# Design review: a minibinder against a Brassicaceae RING-type E3 ubiquitin transferase

Target sequence (possibly one domain of the protein): MSIRTSDIVEVMITTVANLPRNLESTNTVKIYLHDVFREVVEDVRETVIHLRSSHIHLKPRGGFTSPHLYELLRYRSVPESRHLGQTIAHKINQRLANDNSLREPVFVTVNVNFIKEERWISLSPSTLHVSPPSKGASREVLQRLVKEQRVEPKDLDGKSETQCSICIVAFCKSRECIIELPECKHLFHEDCLFEWLARQNSCPLCRSVPNPF

Starting minibinder, 67 residues: DDDSDLEFSLIVRFDGDRVIADFFFDDDDDPTVDVFLERDGDDVIIHLYIRDSDGDLTDLVLRVRAQ

In silico complex, binder last:
């Protein structure tokens, strides 16, 4: 498995509605700011998303221009303010142009996602250019690991590793069996390690071969 | 008011053409979550409207690439 990381900024307009002129003389923009941590695990077609959300309100008295929105965003210390000012202004003006029932002053809701993404990618055969250890460890090696290399939770005292580096779950927080590889002494959950070894006959951390033997 | 932080997690899984989302909030929270799905090419757009126990609304739109 390899991990690829990226930073992404997404901007979406969700609502644009008329404001009553007799109660409000200027446009209002509510911006939801979402900090998004996202893990994509392609092998199991799963995405884990952690979010922290907040919001701000802008009163763009100078209209929906890129410089004006940038000024308001920068004053509020919003990250990427110049890019966001340009993008938000463009999207709002497109919406106003496309809907002739909308007249300023309007109320606008904007979603901004600041995404940090980690993508867990299986190595493809073309990426490896390697030959045939499309076969992983033999069944006999796996059976030997189960019989001879299991570590009981009580025996973890004195070991330097406290979590499985494949799934990033602490050994104390799971009920899975733990395997210590015989040569390098690295520790993994049995199921995690065996999924890896079915594809690669090597330690996930140091690449040493787990033969006894 | 400008700010009330909301923290939560979700797991999005693809089972064939189906999209499954599981939500995880703090044990003390009791939010109402309305979820709407939209497909845009290779992407799934997830619209979330989360109302906390105080009645505060969080509007969230996520784009997830379908695999």

The site on this RING-type E3 ubiquitin transferase consisted mostly of strands. Binder strand 1, from Leu6 to Phe14, paired backbone to backbone with the target stretch from Arg45 to Ser53. Binder strand 5 lay against target Met12, Thr14, Tyr32, His34 and Leu51, while the binder's acidic N-terminal loop reached target Arg52, His55, His57 and Arg76.

All structures and effects on binding here were a model's predictions, presumably reasonable but never measured. Each step made replacements in the baseline, the best binder up to that point.

## 1. Asp2 and Phe8

Glutamine in place of Asp2, with methionine in place of Phe8, was likely a large setback. The model could no longer place the binder reliably. Loop residue Asp2 had formed a salt bridge with target Arg76, and Phe8 on strand 1 had rested against target Leu51. Losing either the charge or the ring could have been responsible.

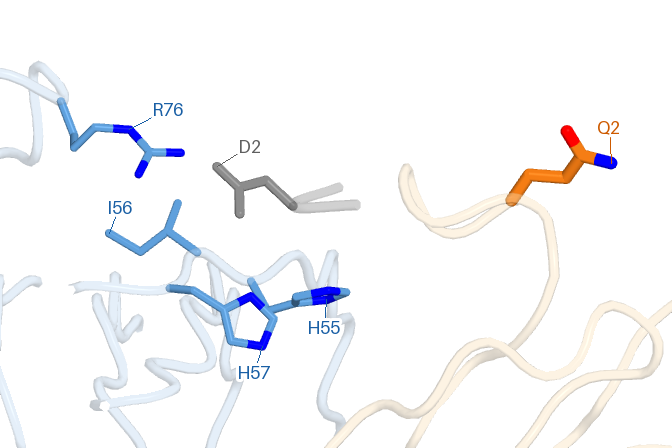
Glutamine (new, orange) in place of Asp2 (old, gray), with target His55, Ile56, His57 and Arg76 in blue. These views use one predicted model apiece and draw its polar contacts as dashes; the text follows the consensus of the predictions, so the two can differ.

## 2. Asp5 and Ser9

The binder with proline in place of Asp5 and glycine in place of Ser9 was a weaker predicted hit than the baseline. Proline touched target Arg52 but could not keep the loop's salt bridge. Glycine gave up strand 1's hydrogen bond to target His50, and generally suits strands poorly.

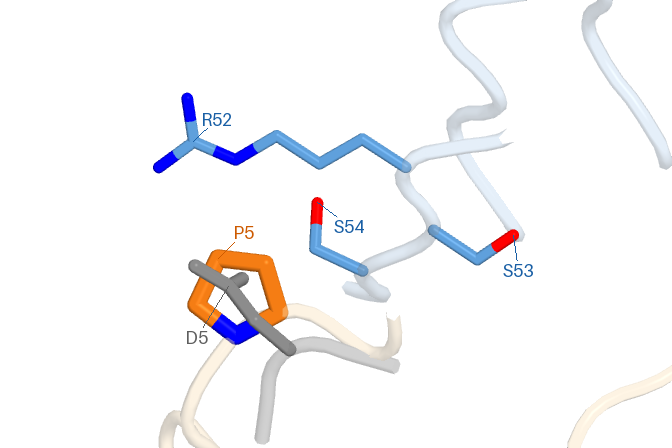
Proline in place of Asp5, with target Arg52, Ser53 and Ser54.

## 3. Leu6 and Leu10

Glutamate in place of Leu6 and asparagine in place of Leu10, both within strand 1, strongly disfavored modelled binding. No dependable complex emerged. The leucines had paired through their backbones with target Ser53 and Ile49, respectively. Leu10 had also leaned on Ile49, a hydrophobic neighbor that presumably suited asparagine badly.

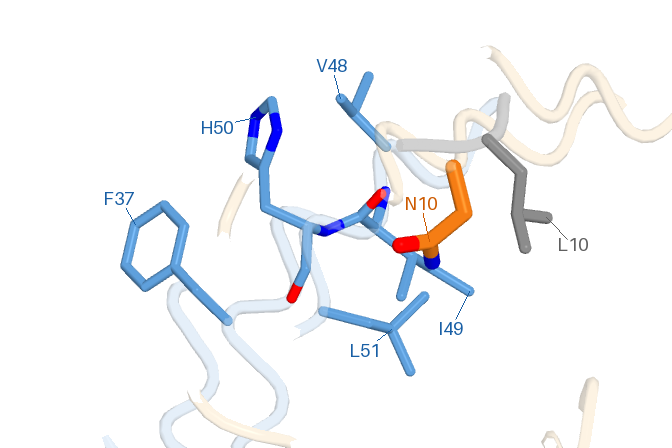
Asparagine in place of Leu10, with target Phe37, Ile49 and Leu51.

## 4. Asp5, Leu60 and Arg63

This step tried glutamate in place of Asp5, glycine in place of Leu60 and valine in place of Arg63; binding dropped sharply, per the model. The binder's position became uncertain. Glutamate preserved the charge that had faced target Arg52, and Arg63 had made a backbone hydrogen bond to target Arg38. Removing Leu60's packing against target His34 and Leu51 was a plausible cause, though not isolated.

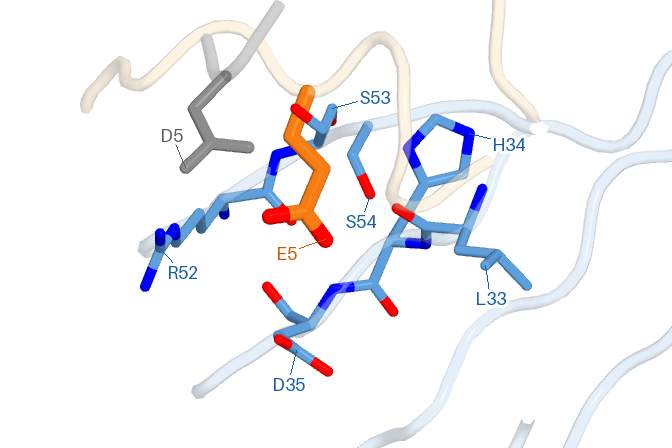
Glutamate in place of Asp5, with target Arg52, Ser53 and Ser54.

## 5. Leu10 and Leu60

With alanine in place of Leu10 and glutamine in place of Leu60, predicted binding went far down. The model found no convincing arrangement. The leucines had covered target Ile49, His34 and Leu51 from strands 1 and 5, so a smaller residue and a polar one probably thinned the hydrophobic packing.

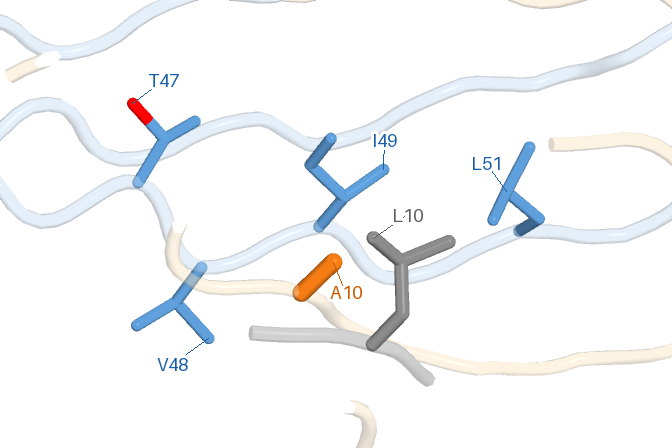
Alanine in place of Leu10, with target Thr47, Val48, Ile49 and Leu51.

## 6. Ser9 and Leu60

Threonine in place of Ser9, with valine in place of Leu60, was likely a large improvement, and both entered the baseline. Threonine kept serine's hydrogen bond and packing with target His50. Valine stayed against target His34 but left Leu51, while binder Val61 gained packing against target Asn111. These modest contact changes hardly explained the gain. Both new residues are β-branched and may have steadied their strands, but their contributions were not separated.

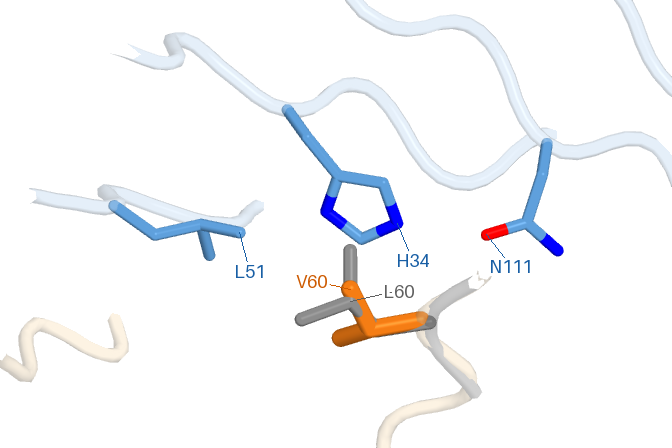
Valine in place of Leu60, with target His34, Leu51 and Asn111.

## 7. Asp2 and Val12

The binder with asparagine in place of Asp2 and arginine in place of Val12 was a far weaker predicted hit. It had no trustworthy placement. In this baseline Asp2 only grazed target His55, whereas Val12 paired with the backbone of target Thr47. A long, charged side chain may have disturbed that pairing.

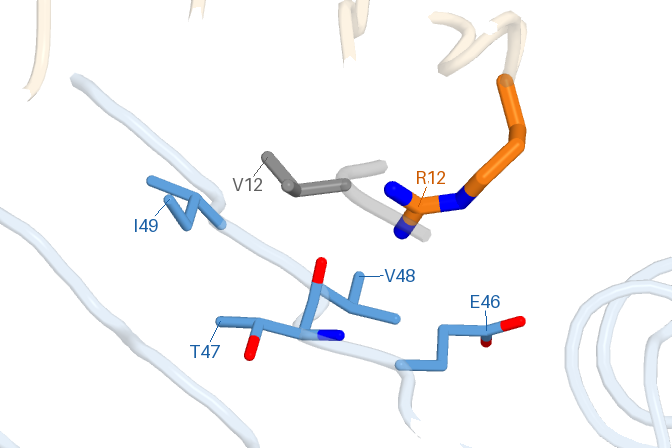
Arginine in place of Val12, with target Glu46 through Ile49.

## 8. Leu6 and Thr9

Tyrosine in place of Leu6 and methionine in place of Thr9, within strand 1, disfavored computed binding. Tyrosine preserved the backbone pairing with target Ser53. Methionine lay across target Val48 and His50 but lost the hydrogen bond to the histidine, suggesting that extra packing was no substitute for a small hydroxyl side chain.

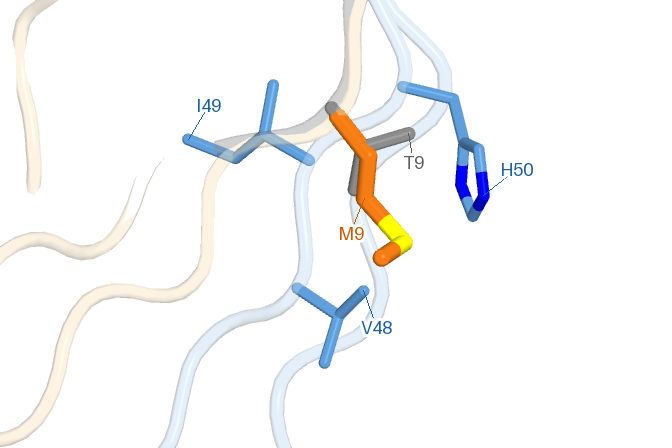
Methionine in place of Thr9, with target Val48, Ile49 and His50.

## 9. Asp59 and Val60

Histidine in place of Asp59 and isoleucine in place of Val60 were tried; binding dropped, per the model. Strand 5 lost hydrogen bonds to target Thr14, His34 and, through binder Leu57, Tyr32. Histidine instead touched target Thr14 and made a backbone hydrogen bond to Asn111, and isoleucine reached target Leu51, apparently without compensating.

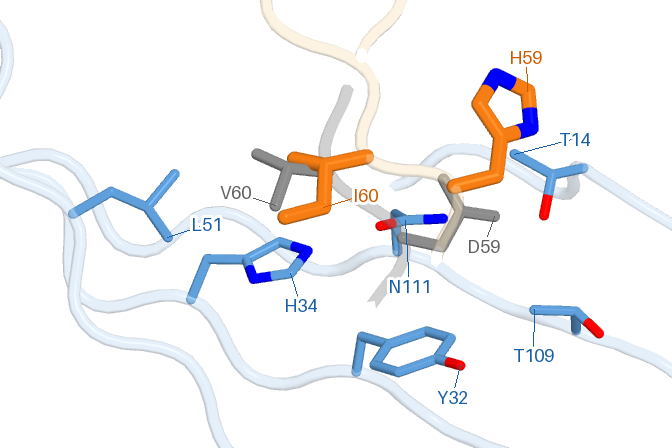
Histidine in place of Asp59 and isoleucine in place of Val60, with target Thr14, Tyr32, His34, Leu51 and Asn111.

## 10. Glu7 and Val64

With glutamine in place of Glu7 and isoleucine in place of Val64, predicted binding stayed about level, and neither was kept. Glutamine on strand 1 lay against target Arg52 as glutamate had. On strand 5, isoleucine gained packing with target Ile49 while binder Leu62 lost it with target Leu51, possibly an even trade.

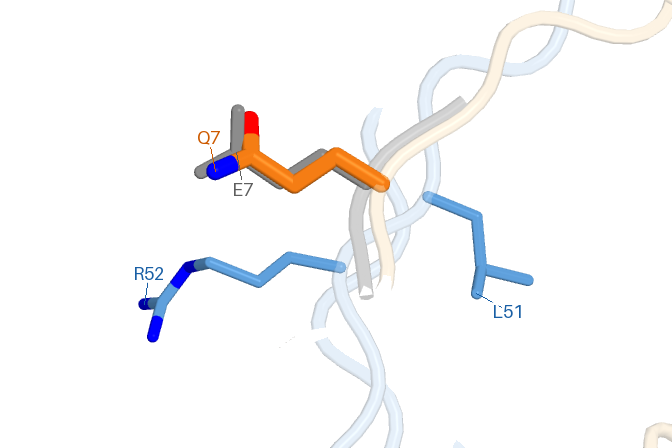
Glutamine in place of Glu7, with target Leu51 and Arg52.

## 11. Leu10 and Asp59

Isoleucine in place of Leu10, with glutamate in place of Asp59, was likely a wash, and the baseline stood. Isoleucine retained the backbone pairing while its packing moved from target Ile49 to Leu51. Glutamate preserved the hydrogen bonds to target Thr14 and His34. Both positions appeared to accept close chemical relatives.

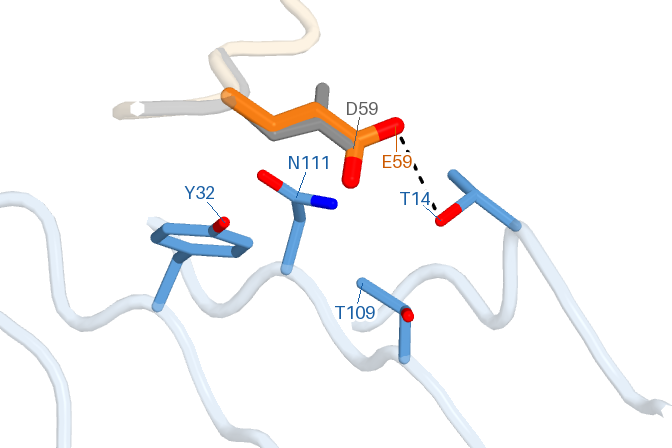
Glutamate in place of Asp59, with target Thr14, Tyr32, Thr109 and Asn111.

## 12. Leu6 and Val64

The binder with lysine in place of Leu6 and alanine in place of Val64 was a much weaker modelled hit. Its docking was unresolved. Leu6 had paired with target Ser53 through the backbone, and Val64 had only brushed target Thr47 and Ile49, so the contacts did not explain so large a loss.

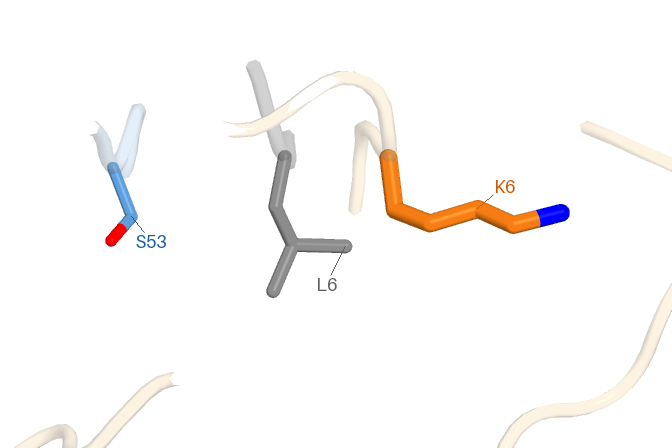
Lysine in place of Leu6, with target Ser53.

## 13. Thr9 and Arg13

Serine in place of Thr9 and glutamate in place of Arg13, within strand 1, heavily disfavored predicted binding. The binder shifted: these positions left target His50 and Glu46, and binder Ile11 came off target Val48. Glutamate may have been repelled by Glu46, although serine also undid part of step 6.

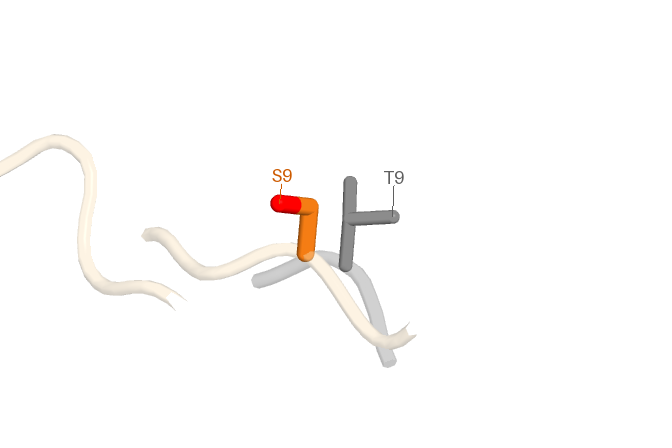
Serine in place of Thr9.

## 14. Val12, Leu57 and Leu62

This step tried threonine in place of Val12, histidine in place of Leu57 and valine in place of Leu62; binding fell steeply, per the model. No credible bound structure remained. Val12 and Leu57 had made backbone hydrogen bonds to target Thr47 and Tyr32, and Leu62 had covered target Leu51. Reduced hydrophobic bulk across both strands was one possible reason.

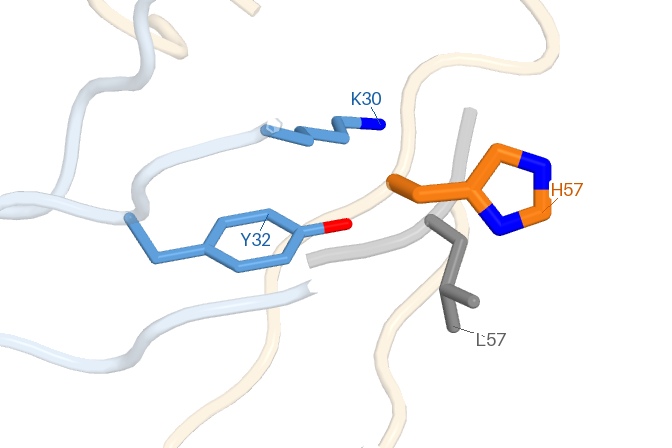
Histidine in place of Leu57, with target Lys30 and Tyr32.

## 15. Asp2 and Leu6

With tyrosine in place of both Asp2 and Leu6, computed binding went down. Tyr2 reached target Leu33 and Ile56, where aspartate had only skimmed His55, and binder Asp1 gained a salt bridge with target Arg76. Tyr6 kept its backbone pairing. The contacts left the decline unexplained, though Tyr6 had also featured in the setback at step 8.

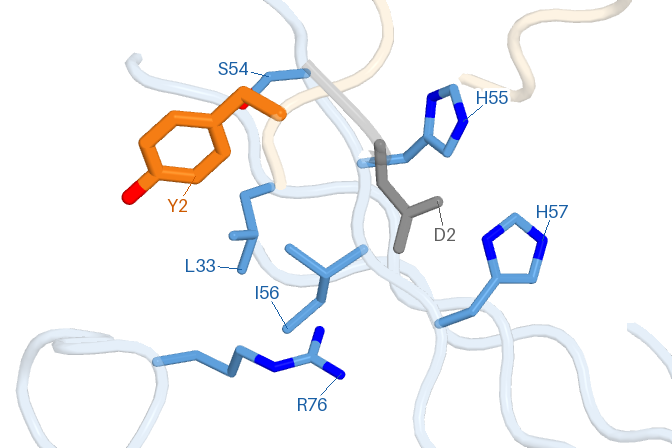
Tyrosine in place of Asp2, with target Leu33, His55, Ile56 and Arg76.

## 16. Asp5, Asp59 and Leu62

Tyrosine in place of Asp5, tryptophan in place of Asp59 and isoleucine in place of Leu62 were likely a setback. All added packing: tyrosine against target Arg52 and Ser54, tryptophan against target Thr14, Thr15 and Thr109, and isoleucine against target Ile49. The lost hydrogen bond from Asp59 to target Thr14 may have mattered more.

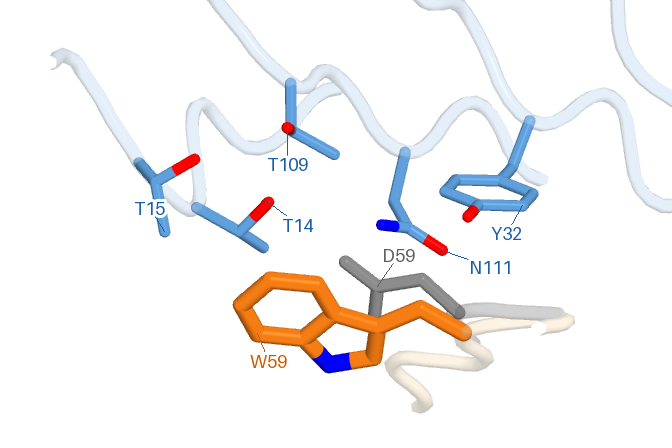
Tryptophan in place of Asp59, with target Thr14, Thr15, Tyr32 and Thr109.

## 17. Asp3, Asp26 and Ala66

The binder with glycine in place of Asp3, proline in place of Asp26 and glutamate in place of Ala66 was a stronger predicted hit, and all three loop replacements were kept. Asp3 had scarcely reached target His55, whereas glycine paired with its backbone, perhaps helped by greater flexibility. Binder Gln67 also gained a hydrogen bond to target Thr47. Positions 26 and 66 had no lasting target contact before or after, but could have contributed indirectly.

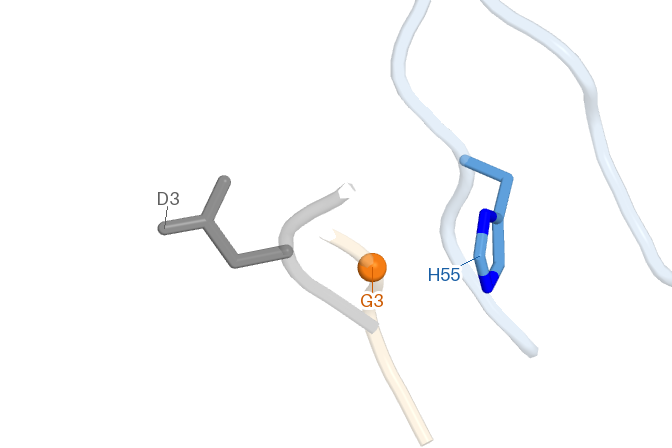
Glycine in place of Asp3, with target His55.

## 18. Leu6, Asp59 and Arg63

Alanine in place of Leu6, asparagine in place of Asp59 and methionine in place of Arg63, within the binding strands, strongly disfavored modelled binding. The model could not settle on a complex. Leu6 and Arg63 had bonded through their backbones to target Ser53 and Arg38, while Asp59 had engaged target Thr14, Tyr32 and His34. Any of the three could have been responsible.

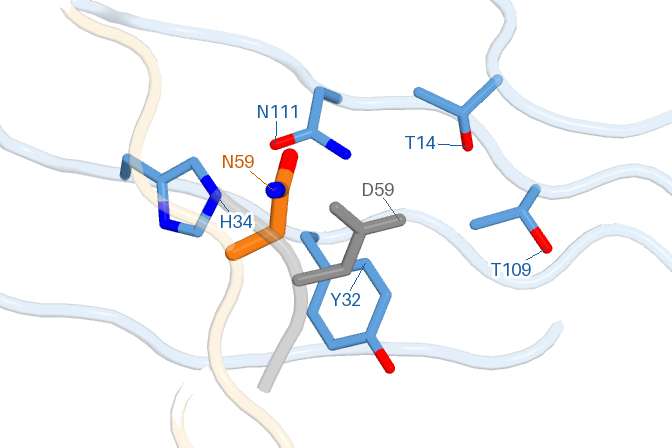
Asparagine in place of Asp59, with target Thr14, Tyr32 and His34.

## The resulting design

The best design came from step 17: DDGSDLEFTLIVRFDGDRVIADFFFPDDDDPTVDVFLERDGDDVIIHLYIRDSDGDLTDVVLRVREQ

It carried Thr9 and Val60 from step 6, plus Gly3, Pro26 and Glu66. Its interface was modelled with confidence, and its predicted binding was far better than that of the start.

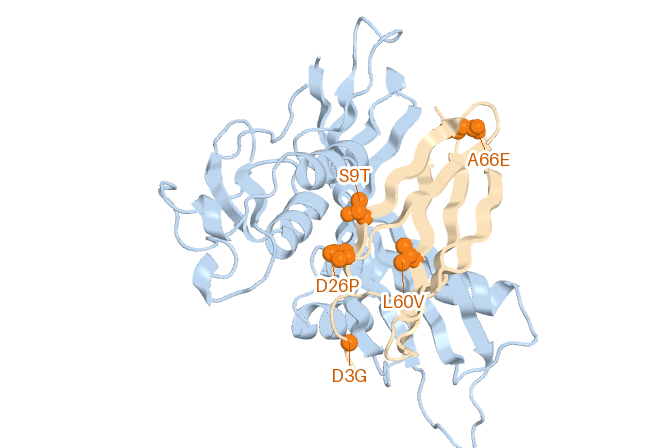
The final complex, with the target in pale blue, the binder in pale orange and side chains that differ from the start as orange spheres.

## What the predictions favored

Every step combined replacements, so preferences at single positions remained inferences. The interface rested on backbone pairing from binder positions 6, 8, 10, 12 and 14 to target Arg45 through Ser53, extended by Gly3 to target His55. The predictions favored hydrophobic side chains along that strand: leucine at 6, phenylalanine at 8, leucine or isoleucine at 10 and valine at 12. Between them, threonine suited position 9, facing target His50, and arginine remained at 13, beside target Glu46.

On strand 5, they favored aspartate or glutamate at 59 to hydrogen-bond with target Thr14, valine at 60 against target His34, and leucine at 62 over target Ile49 and Leu51. The changes to avoid, by these predictions, were small or polar residues at the hydrophobic strand positions, an acid at 13, and bulky side chains that traded the hydrogen bonds at 9 or 59 for more packing.